# A nanobody against the transcriptional regulator SarZ

The target is the HTH-type transcriptional regulator SarZ from Treponema bryantii, possibly a single domain of it, and the binder is a 113-residue nanobody. Every structure and binding effect described here is calculated, and none is measured.

Target sequence: MIFKSSNLTNFGIIYREYVQFINELLKESQLTFADSIFLCNIAVNSGCSQEDISLNLHIDRAAVARSIRKMEECGFVLVSRDKNDSRKKILELSDNGKKLYGMVNSANEERLSALLKGCSQKNAEIFFSVLETCAKNSVDAVL

Starting nanobody: EVQLVESGGGVVQPGGSLRLSCVASRIVFRIIIVAWYRQTPGNQRDWLATIDTKGIELYADSVKGRFTVSRDNAKNTVYLQMNSLRPEDTALYYCRDIPKGYWGQGTLVTVSS

Numbering is sequential along each chain and follows no antibody scheme. The starting design sits across two helical stretches of the target. On one, the nanobody's CDR3 places Pro99 against Phe21, Ile98 against Glu24 and Leu25, and Arg96 in a salt bridge with Glu24, while its framework residues Tyr37 and Trp47 meet Glu28.

Along the other, CDR2 covers the target's Met103 with Thr50, Ile56 and Leu58, and offers Asp52 to Ser106, Lys54 to Glu109 and Thr53 to Glu110. CDR1 also meets Glu110, through Arg30 and Ile32, and its Ile33 spans both stretches. Each mutant is compared with the parent, meaning the best design so far, and all mutations are in the nanobody.

## 1. p.Ile51Val

Computed binding is essentially unchanged by p.Ile51Val. Ile51 in CDR2 only grazes the target's Met103, and the shorter valine has no steady partner, so little seems to depend on the missing carbon. Elsewhere, the binder's Ile98 loses touch with the target's Leu25 at no evident cost. The parent stays.

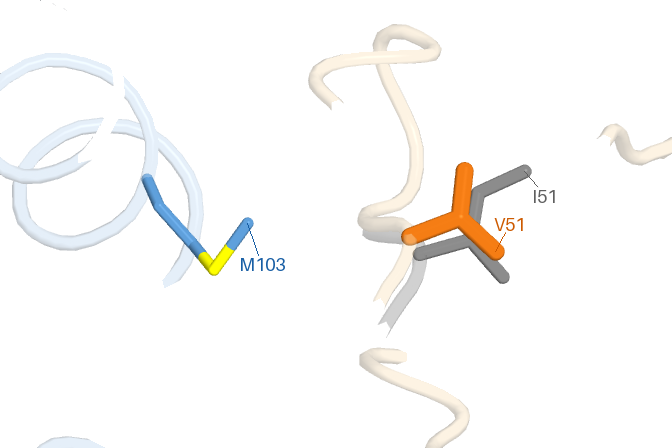
The p.Ile51Val site near Met103, with the old side chain gray, the new one orange and target residues blue. Each close-up shows one of several predicted models, with close polar atoms joined by dashes; the text goes by what most predictions agree on, which may be fewer bonds.

## 2. p.Ile98Thr

The mutation p.Ile98Thr gives a predicted loss. In the parent, this CDR3 isoleucine rests against the target's Glu24 and Leu25, whereas the mutant cannot be placed with confidence. Threonine is smaller and carries a hydroxyl, which probably makes it a poorer cover for the nonpolar leucine. Ile98 is retained.

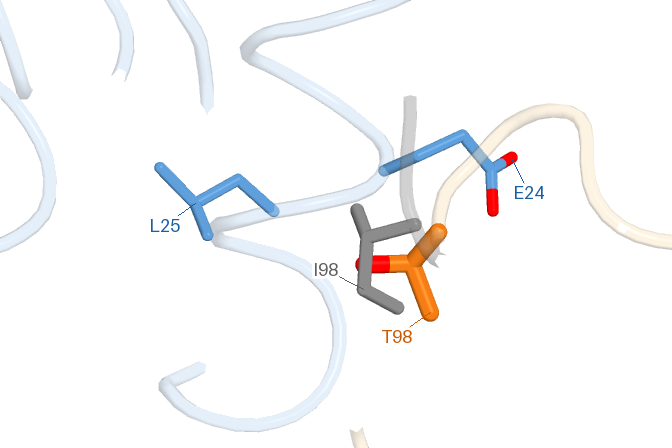
The p.Ile98Thr mutant laid onto the parent's pose, beside the target's Glu24 and Leu25.

## 3. p.Ile33Val

With p.Ile33Val, the modelled interaction gets weaker. Ile33 in CDR1 touches both Leu25 and Ala107 of the target, and the valine mutant has no reliable pose. Valine is also hydrophobic and branched but lacks a carbon, which suggests that the exact fit between the two helical stretches matters. The mutation is dropped.

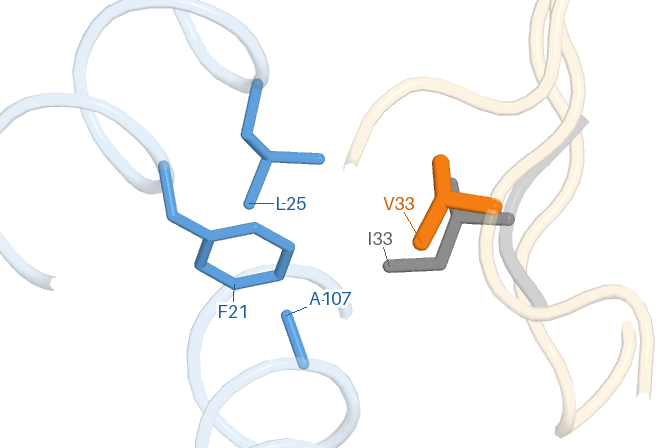
Position 33 in p.Ile33Val, with the target's Phe21, Leu25 and Ala107.

## 4. p.Ile56Val/p.Arg96Ser

The double mutant p.Ile56Val/p.Arg96Ser is less likely to bind, by the model. The parent's Ile56 in CDR2 lies over the target's Lys99, Gly102 and Met103, and its Arg96 in CDR3 pairs with the target's Glu24. Valine offers less surface and serine cannot form a salt bridge. Either could matter, but the mutant's pose is uncertain and the two effects cannot be separated here. Neither is kept.

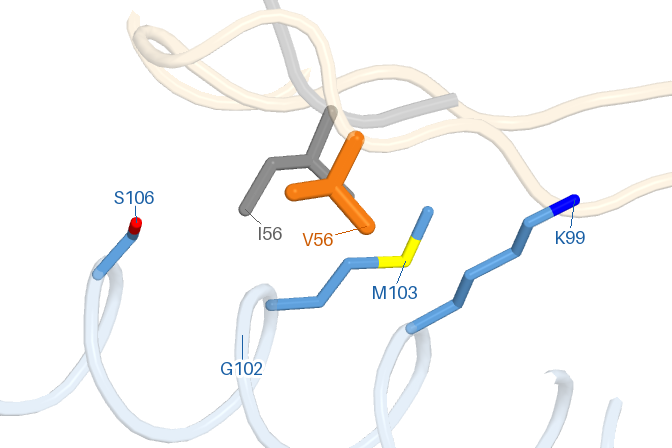
The p.Ile56Val mutation of this pair, with the target's Lys99, Gly102, Met103 and Ser106.

## 5. p.Ile56Val

On its own, p.Ile56Val makes computed binding go down. Again no dependable pose emerges to compare with isoleucine's contacts to the target's Lys99, Gly102 and Met103. Glycine leaves a shallow spot on a helix, and valine may be too small to fill it. This mutation could account for the preceding loss, leaving the role of the binder's Arg96 unresolved. The parent stands.

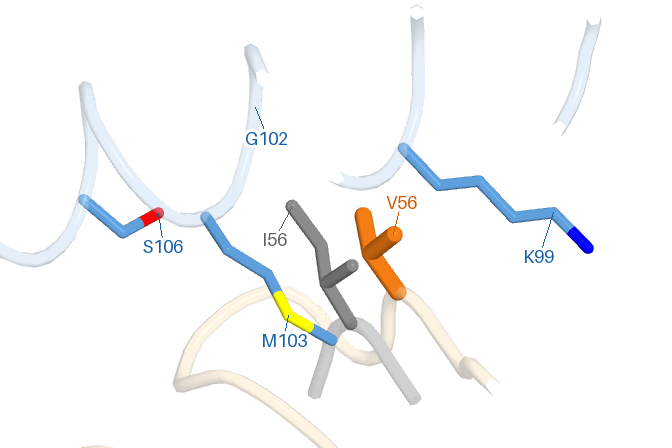
The single mutation p.Ile56Val beside Lys99, Gly102, Met103 and Ser106 of the target.

## 6. p.Glu57Asp

A predicted gain follows from p.Glu57Asp. Glu57 in CDR2 only brushes the target's Lys99 and Met103, but Asp57 forms both a salt bridge and a backbone hydrogen bond with that lysine. The neighboring Leu58 of the binder now touches it as well. Since the charge is unchanged, the benefit probably comes from geometry, with the shorter side chain holding its carboxylate in a better place. This mutant becomes the parent.

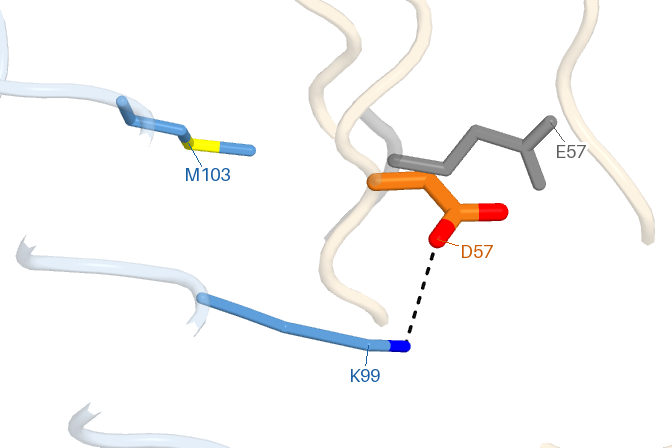
The p.Glu57Asp site with the target's Lys99 and Met103.

## 7. p.Asp52Phe

The mutation p.Asp52Phe brings a large predicted loss. The parent's Asp52, in CDR2, fits against the target's Met103 and Ser106 and hydrogen-bonds to the serine. The mutant finds no convincing position on the target. A phenyl ring cannot replace that hydrogen bond and may also crowd the helix. Asp52 stays.

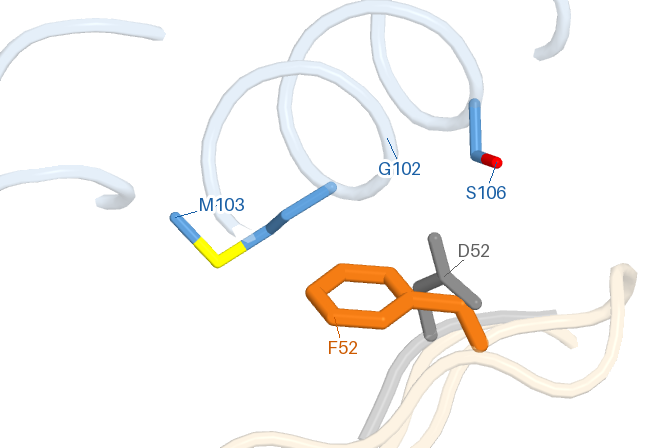
Position 52 in p.Asp52Phe, near the target's Gly102, Met103 and Ser106.

## 8. p.Phe29Tyr

The modelled interaction holds about level with p.Phe29Tyr. Neither ring at this CDR1 position makes lasting contact with the target, so the added hydroxyl apparently has nothing there to engage or disturb. The parent is unchanged.

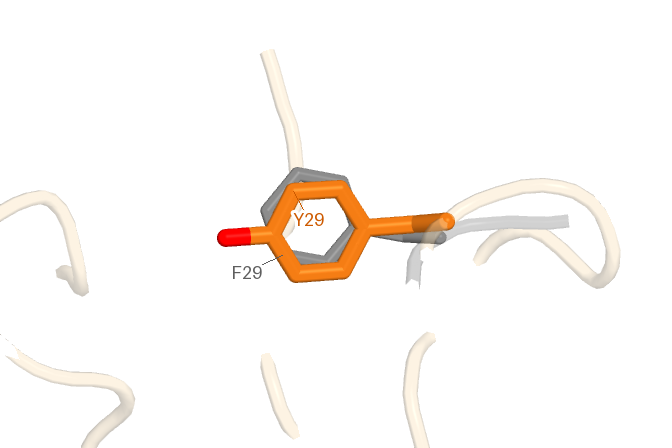
The p.Phe29Tyr site, with no target residue close enough to be drawn.

## 9. p.Pro99Leu

Computed binding goes up with p.Pro99Leu. In CDR3, proline touches only the target's Phe21, while leucine keeps that contact and extends to Ala107. The longer nonpolar side chain plausibly helps by linking hydrophobic surface on both helical stretches. The binder's Thr53 no longer sits firmly against the target's Glu110, but the net effect is favorable, and Leu99 joins Asp57 in the parent.

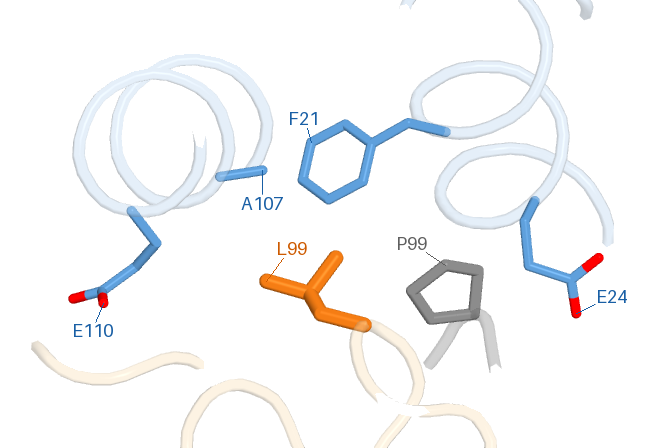
The p.Pro99Leu site among the target's Phe21, Glu24, Ala107 and Glu110.

## 10. p.Leu58Phe/p.Leu99Phe

With p.Leu58Phe/p.Leu99Phe, the modelled interaction gets much weaker. Leu58 in CDR2 nestles among the target's Asn96, Lys99, Leu100 and Met103, and Phe58 keeps all but Asn96. In CDR3, Phe99 still meets the target's Phe21 but exchanges Ala107 for Glu110, Arg111 and Ala114.

The binder's Thr53 gains a hydrogen bond to the target's Ser106, yet Asp52 fits less closely against that serine, and framework Tyr37 loses its hydrogen bond and packing with the target's Glu28. The larger rings may be shifting the whole nanobody, though neither can be singled out here. Both are discarded.

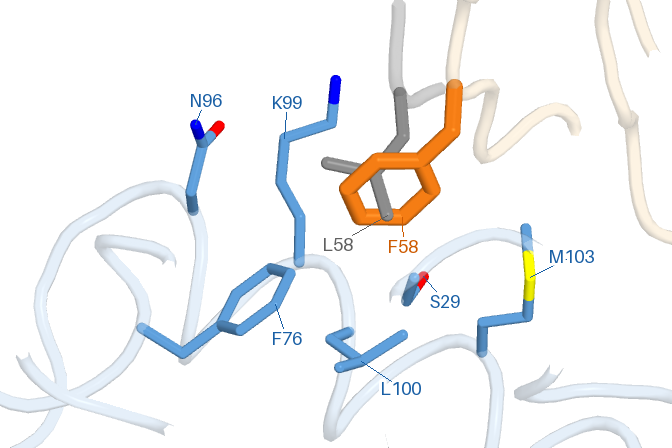
The p.Leu58Phe mutation of this pair, with target residues including Asn96, Lys99, Leu100 and Met103.

## 11. p.Asp52Pro

The p.Asp52Pro mutant is far less likely to bind, by the model. No trustworthy pose replaces the one in which aspartate meets the target's Met103 and Ser106. Proline has no polar side-chain group for the serine, and its ring may also distort the CDR2 backbone. The parent is kept.

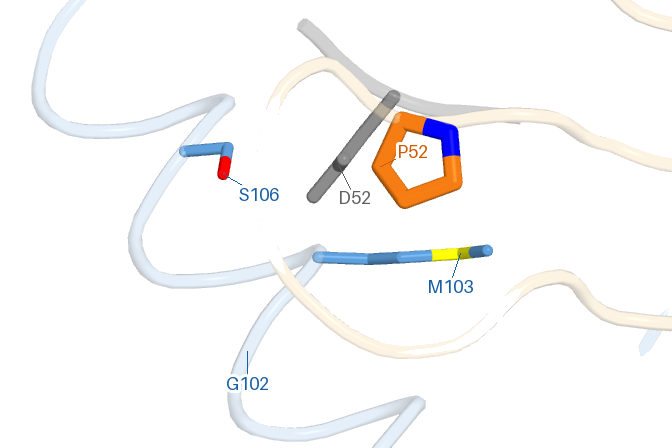
The p.Asp52Pro mutant laid onto the parent's pose, by the target's Gly102, Met103 and Ser106.

## 12. p.Leu58Phe

Taken alone, p.Leu58Phe causes a large predicted loss. The ring again keeps the target's Lys99, Leu100 and Met103 but misses Asn96, and the binder's Leu99 slips away from the target's Ala107. These modest changes do not fully explain so large an effect, although a flat, rigid ring may suit the site less well than leucine. This mutation is enough to account for mutant 10, so Phe99 by itself remains unjudged. Leu58 stays.

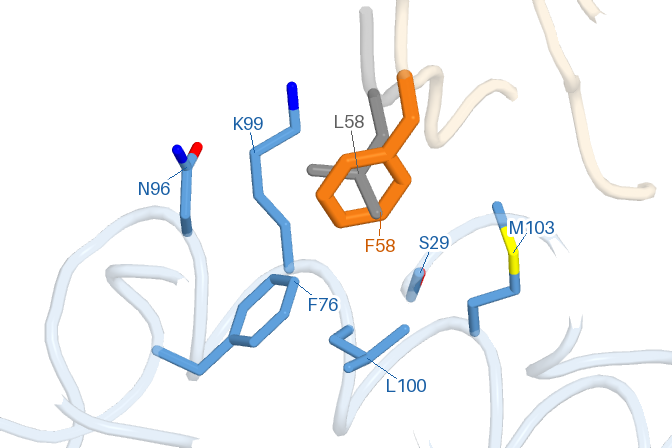
The single mutation p.Leu58Phe amid the target's Ser29, Phe76, Asn96, Lys99, Leu100 and Met103.

## 13. p.Asp52His

Computed binding goes down sharply with p.Asp52His. The mutant's placement is too uncertain to show what becomes of the contacts with the target's Met103 and Ser106. Histidine can form hydrogen bonds, so polarity alone seems insufficient, and aspartate's compact shape or negative charge may be needed. The mutation is not adopted.

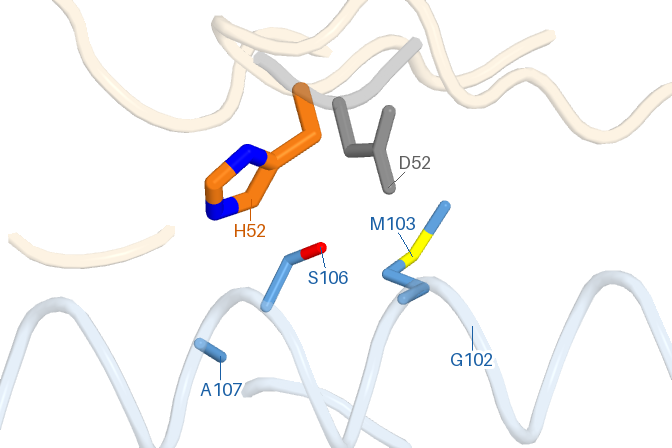
Position 52 in p.Asp52His, with the target's Gly102, Met103, Ser106 and Ala107.

## 14. p.Thr53Gln/p.Ile56Tyr

The pair p.Thr53Gln/p.Ile56Tyr yields no clear predicted change. In CDR2, Thr53 lightly touches the target's Ser106 and Glu110, and Gln53 is just as loosely placed by Ser106 and Glu109. Tyr56 covers the same target residues as isoleucine: Lys99, Gly102 and Met103. The binder's Leu58 and Leu99 also reach the target's Phe76 and Glu110, respectively, without net benefit. Position 56 seems to accept a larger residue more readily than a smaller one, although the two mutations could offset each other. The parent remains.

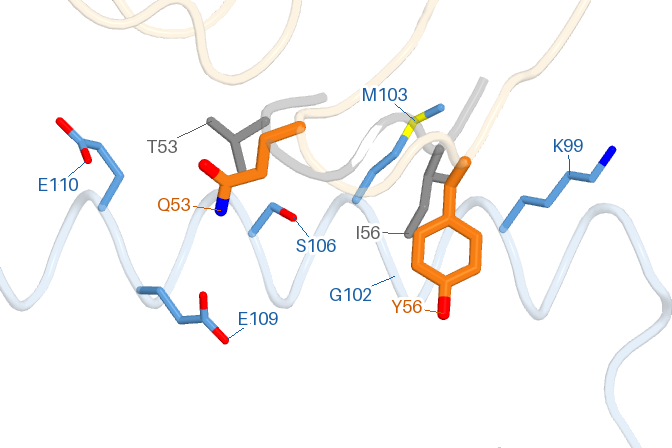
The p.Thr53Gln/p.Ile56Tyr sites along the target's Lys99, Gly102, Met103, Ser106, Glu109 and Glu110.

## 15. p.Ile32Asp

The modelled interaction weakens with p.Ile32Asp. Ile32 in CDR1 leans on the target's Glu110, and aspartate replaces this uncharged contact with a negative charge close to another. Repulsion between the carboxylates is the likely cause, and the mutation is set aside.

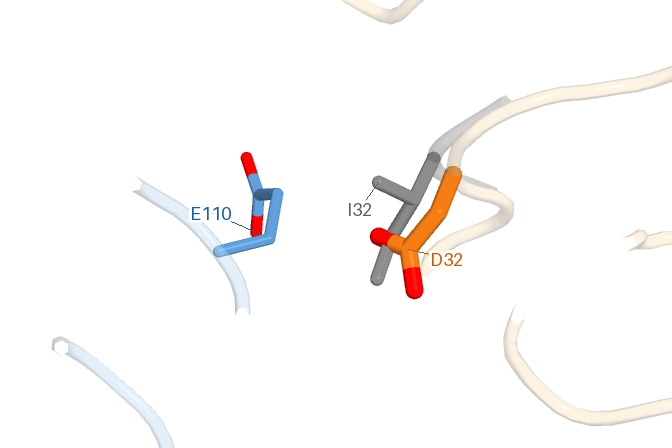
The p.Ile32Asp site next to the target's Glu110.

## 16. p.Asp52Thr

For p.Asp52Thr, the predicted loss is large. The parent's aspartate lies against the target's Met103 and bonds to Ser106, while the mutant has no well-defined pose. Threonine is small and can hydrogen-bond, so excess bulk cannot explain every loss at this position. The carboxylate's particular geometry or charge appears to matter, and Asp52 is retained.

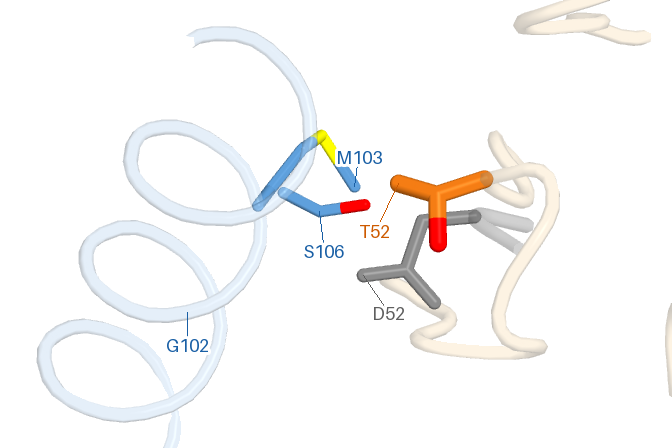
Position 52 in p.Asp52Thr, near Gly102, Met103 and Ser106 of the target.

## 17. p.Val28Gly/p.Ile32Leu

The CDR1 mutant p.Val28Gly/p.Ile32Leu is more likely to bind, by the model. Position 28 has no stable target contact before or after, and Leu32 lies against the target's Glu110 as isoleucine does. The binder's Thr53 regains its packing with that glutamate. Glycine's flexibility or leucine's different branching might let the loops settle better, but the contacts do not show which is responsible. Both mutations enter the parent.

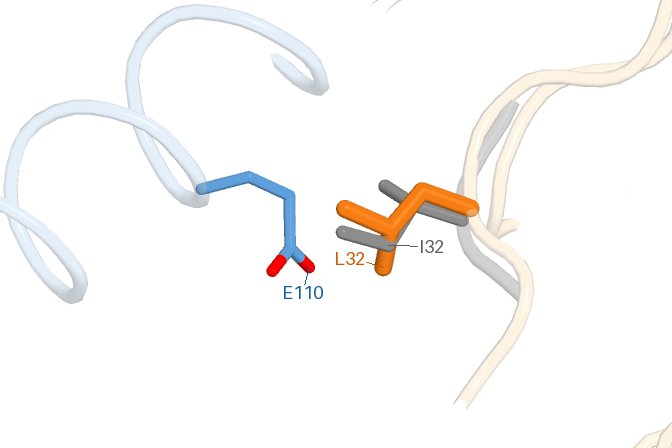
The p.Ile32Leu mutation of this pair, beside the target's Glu110.

## 18. p.Ile33Leu

Computed binding falls with p.Ile33Leu. Isoleucine reaches the target's Leu25 and Ala107, whereas leucine keeps only Leu25. The two side chains have the same atoms but branch differently, so this result and the earlier one with valine suggest that both length and shape matter here. Ile33 stays.

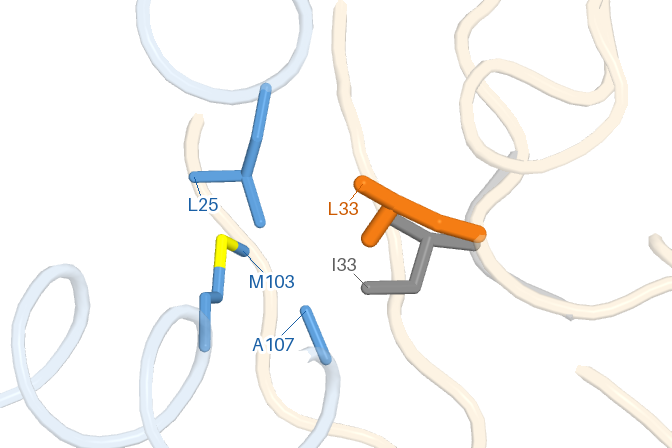
The p.Ile33Leu site with the target's Leu25, Met103 and Ala107.

## The resulting design

The best design overall is mutant 17, which carries p.Val28Gly/p.Ile32Leu/p.Glu57Asp/p.Pro99Leu. It shows a large predicted gain over the start, and its interface is modelled with confidence.

Final nanobody: EVQLVESGGGVVQPGGSLRLSCVASRIGFRILIVAWYRQTPGNQRDWLATIDTKGIDLYADSVKGRFTVSRDNAKNTVYLQMNSLRPEDTALYYCRDILKGYWGQGTLVTVSS

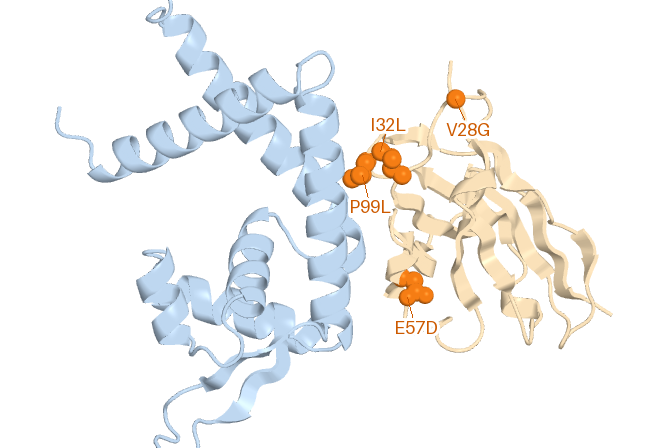
The whole final complex, with the target pale blue, the nanobody pale orange and the side chains that differ from the start as orange spheres.

## What the target asks of a binder

The predictions favor closely fitted aliphatic side chains on the target's nonpolar surface. The binder's Ile33 and Leu99 link the target's Ala107 to Leu25 and Phe21, respectively, and Ile98 adds cover for Leu25. Around the target's Met103, they favor leucine at binder position 58 and a residue at least as large as isoleucine at 56.

Among polar contacts, they favor aspartate at binder position 52, facing the target's Ser106, and at 57, facing its Lys99. The target's Glu24, Glu109 and Glu110 pair with the binder's Arg96, Lys54 and Arg30, and its Glu28 meets framework Tyr37 and Trp47, although none of these is tested alone. The binder's Gly28 and Leu32 are supported only as a pair, while positions 29 and 51 tolerate the conservative changes tried.

The predictions argue most strongly against replacing the binder's Asp52 or putting phenylalanine at 58. They also disfavor smaller side chains at 33, 56 and 98, leucine at 33, and a negative charge at 32 beside the target's Glu110.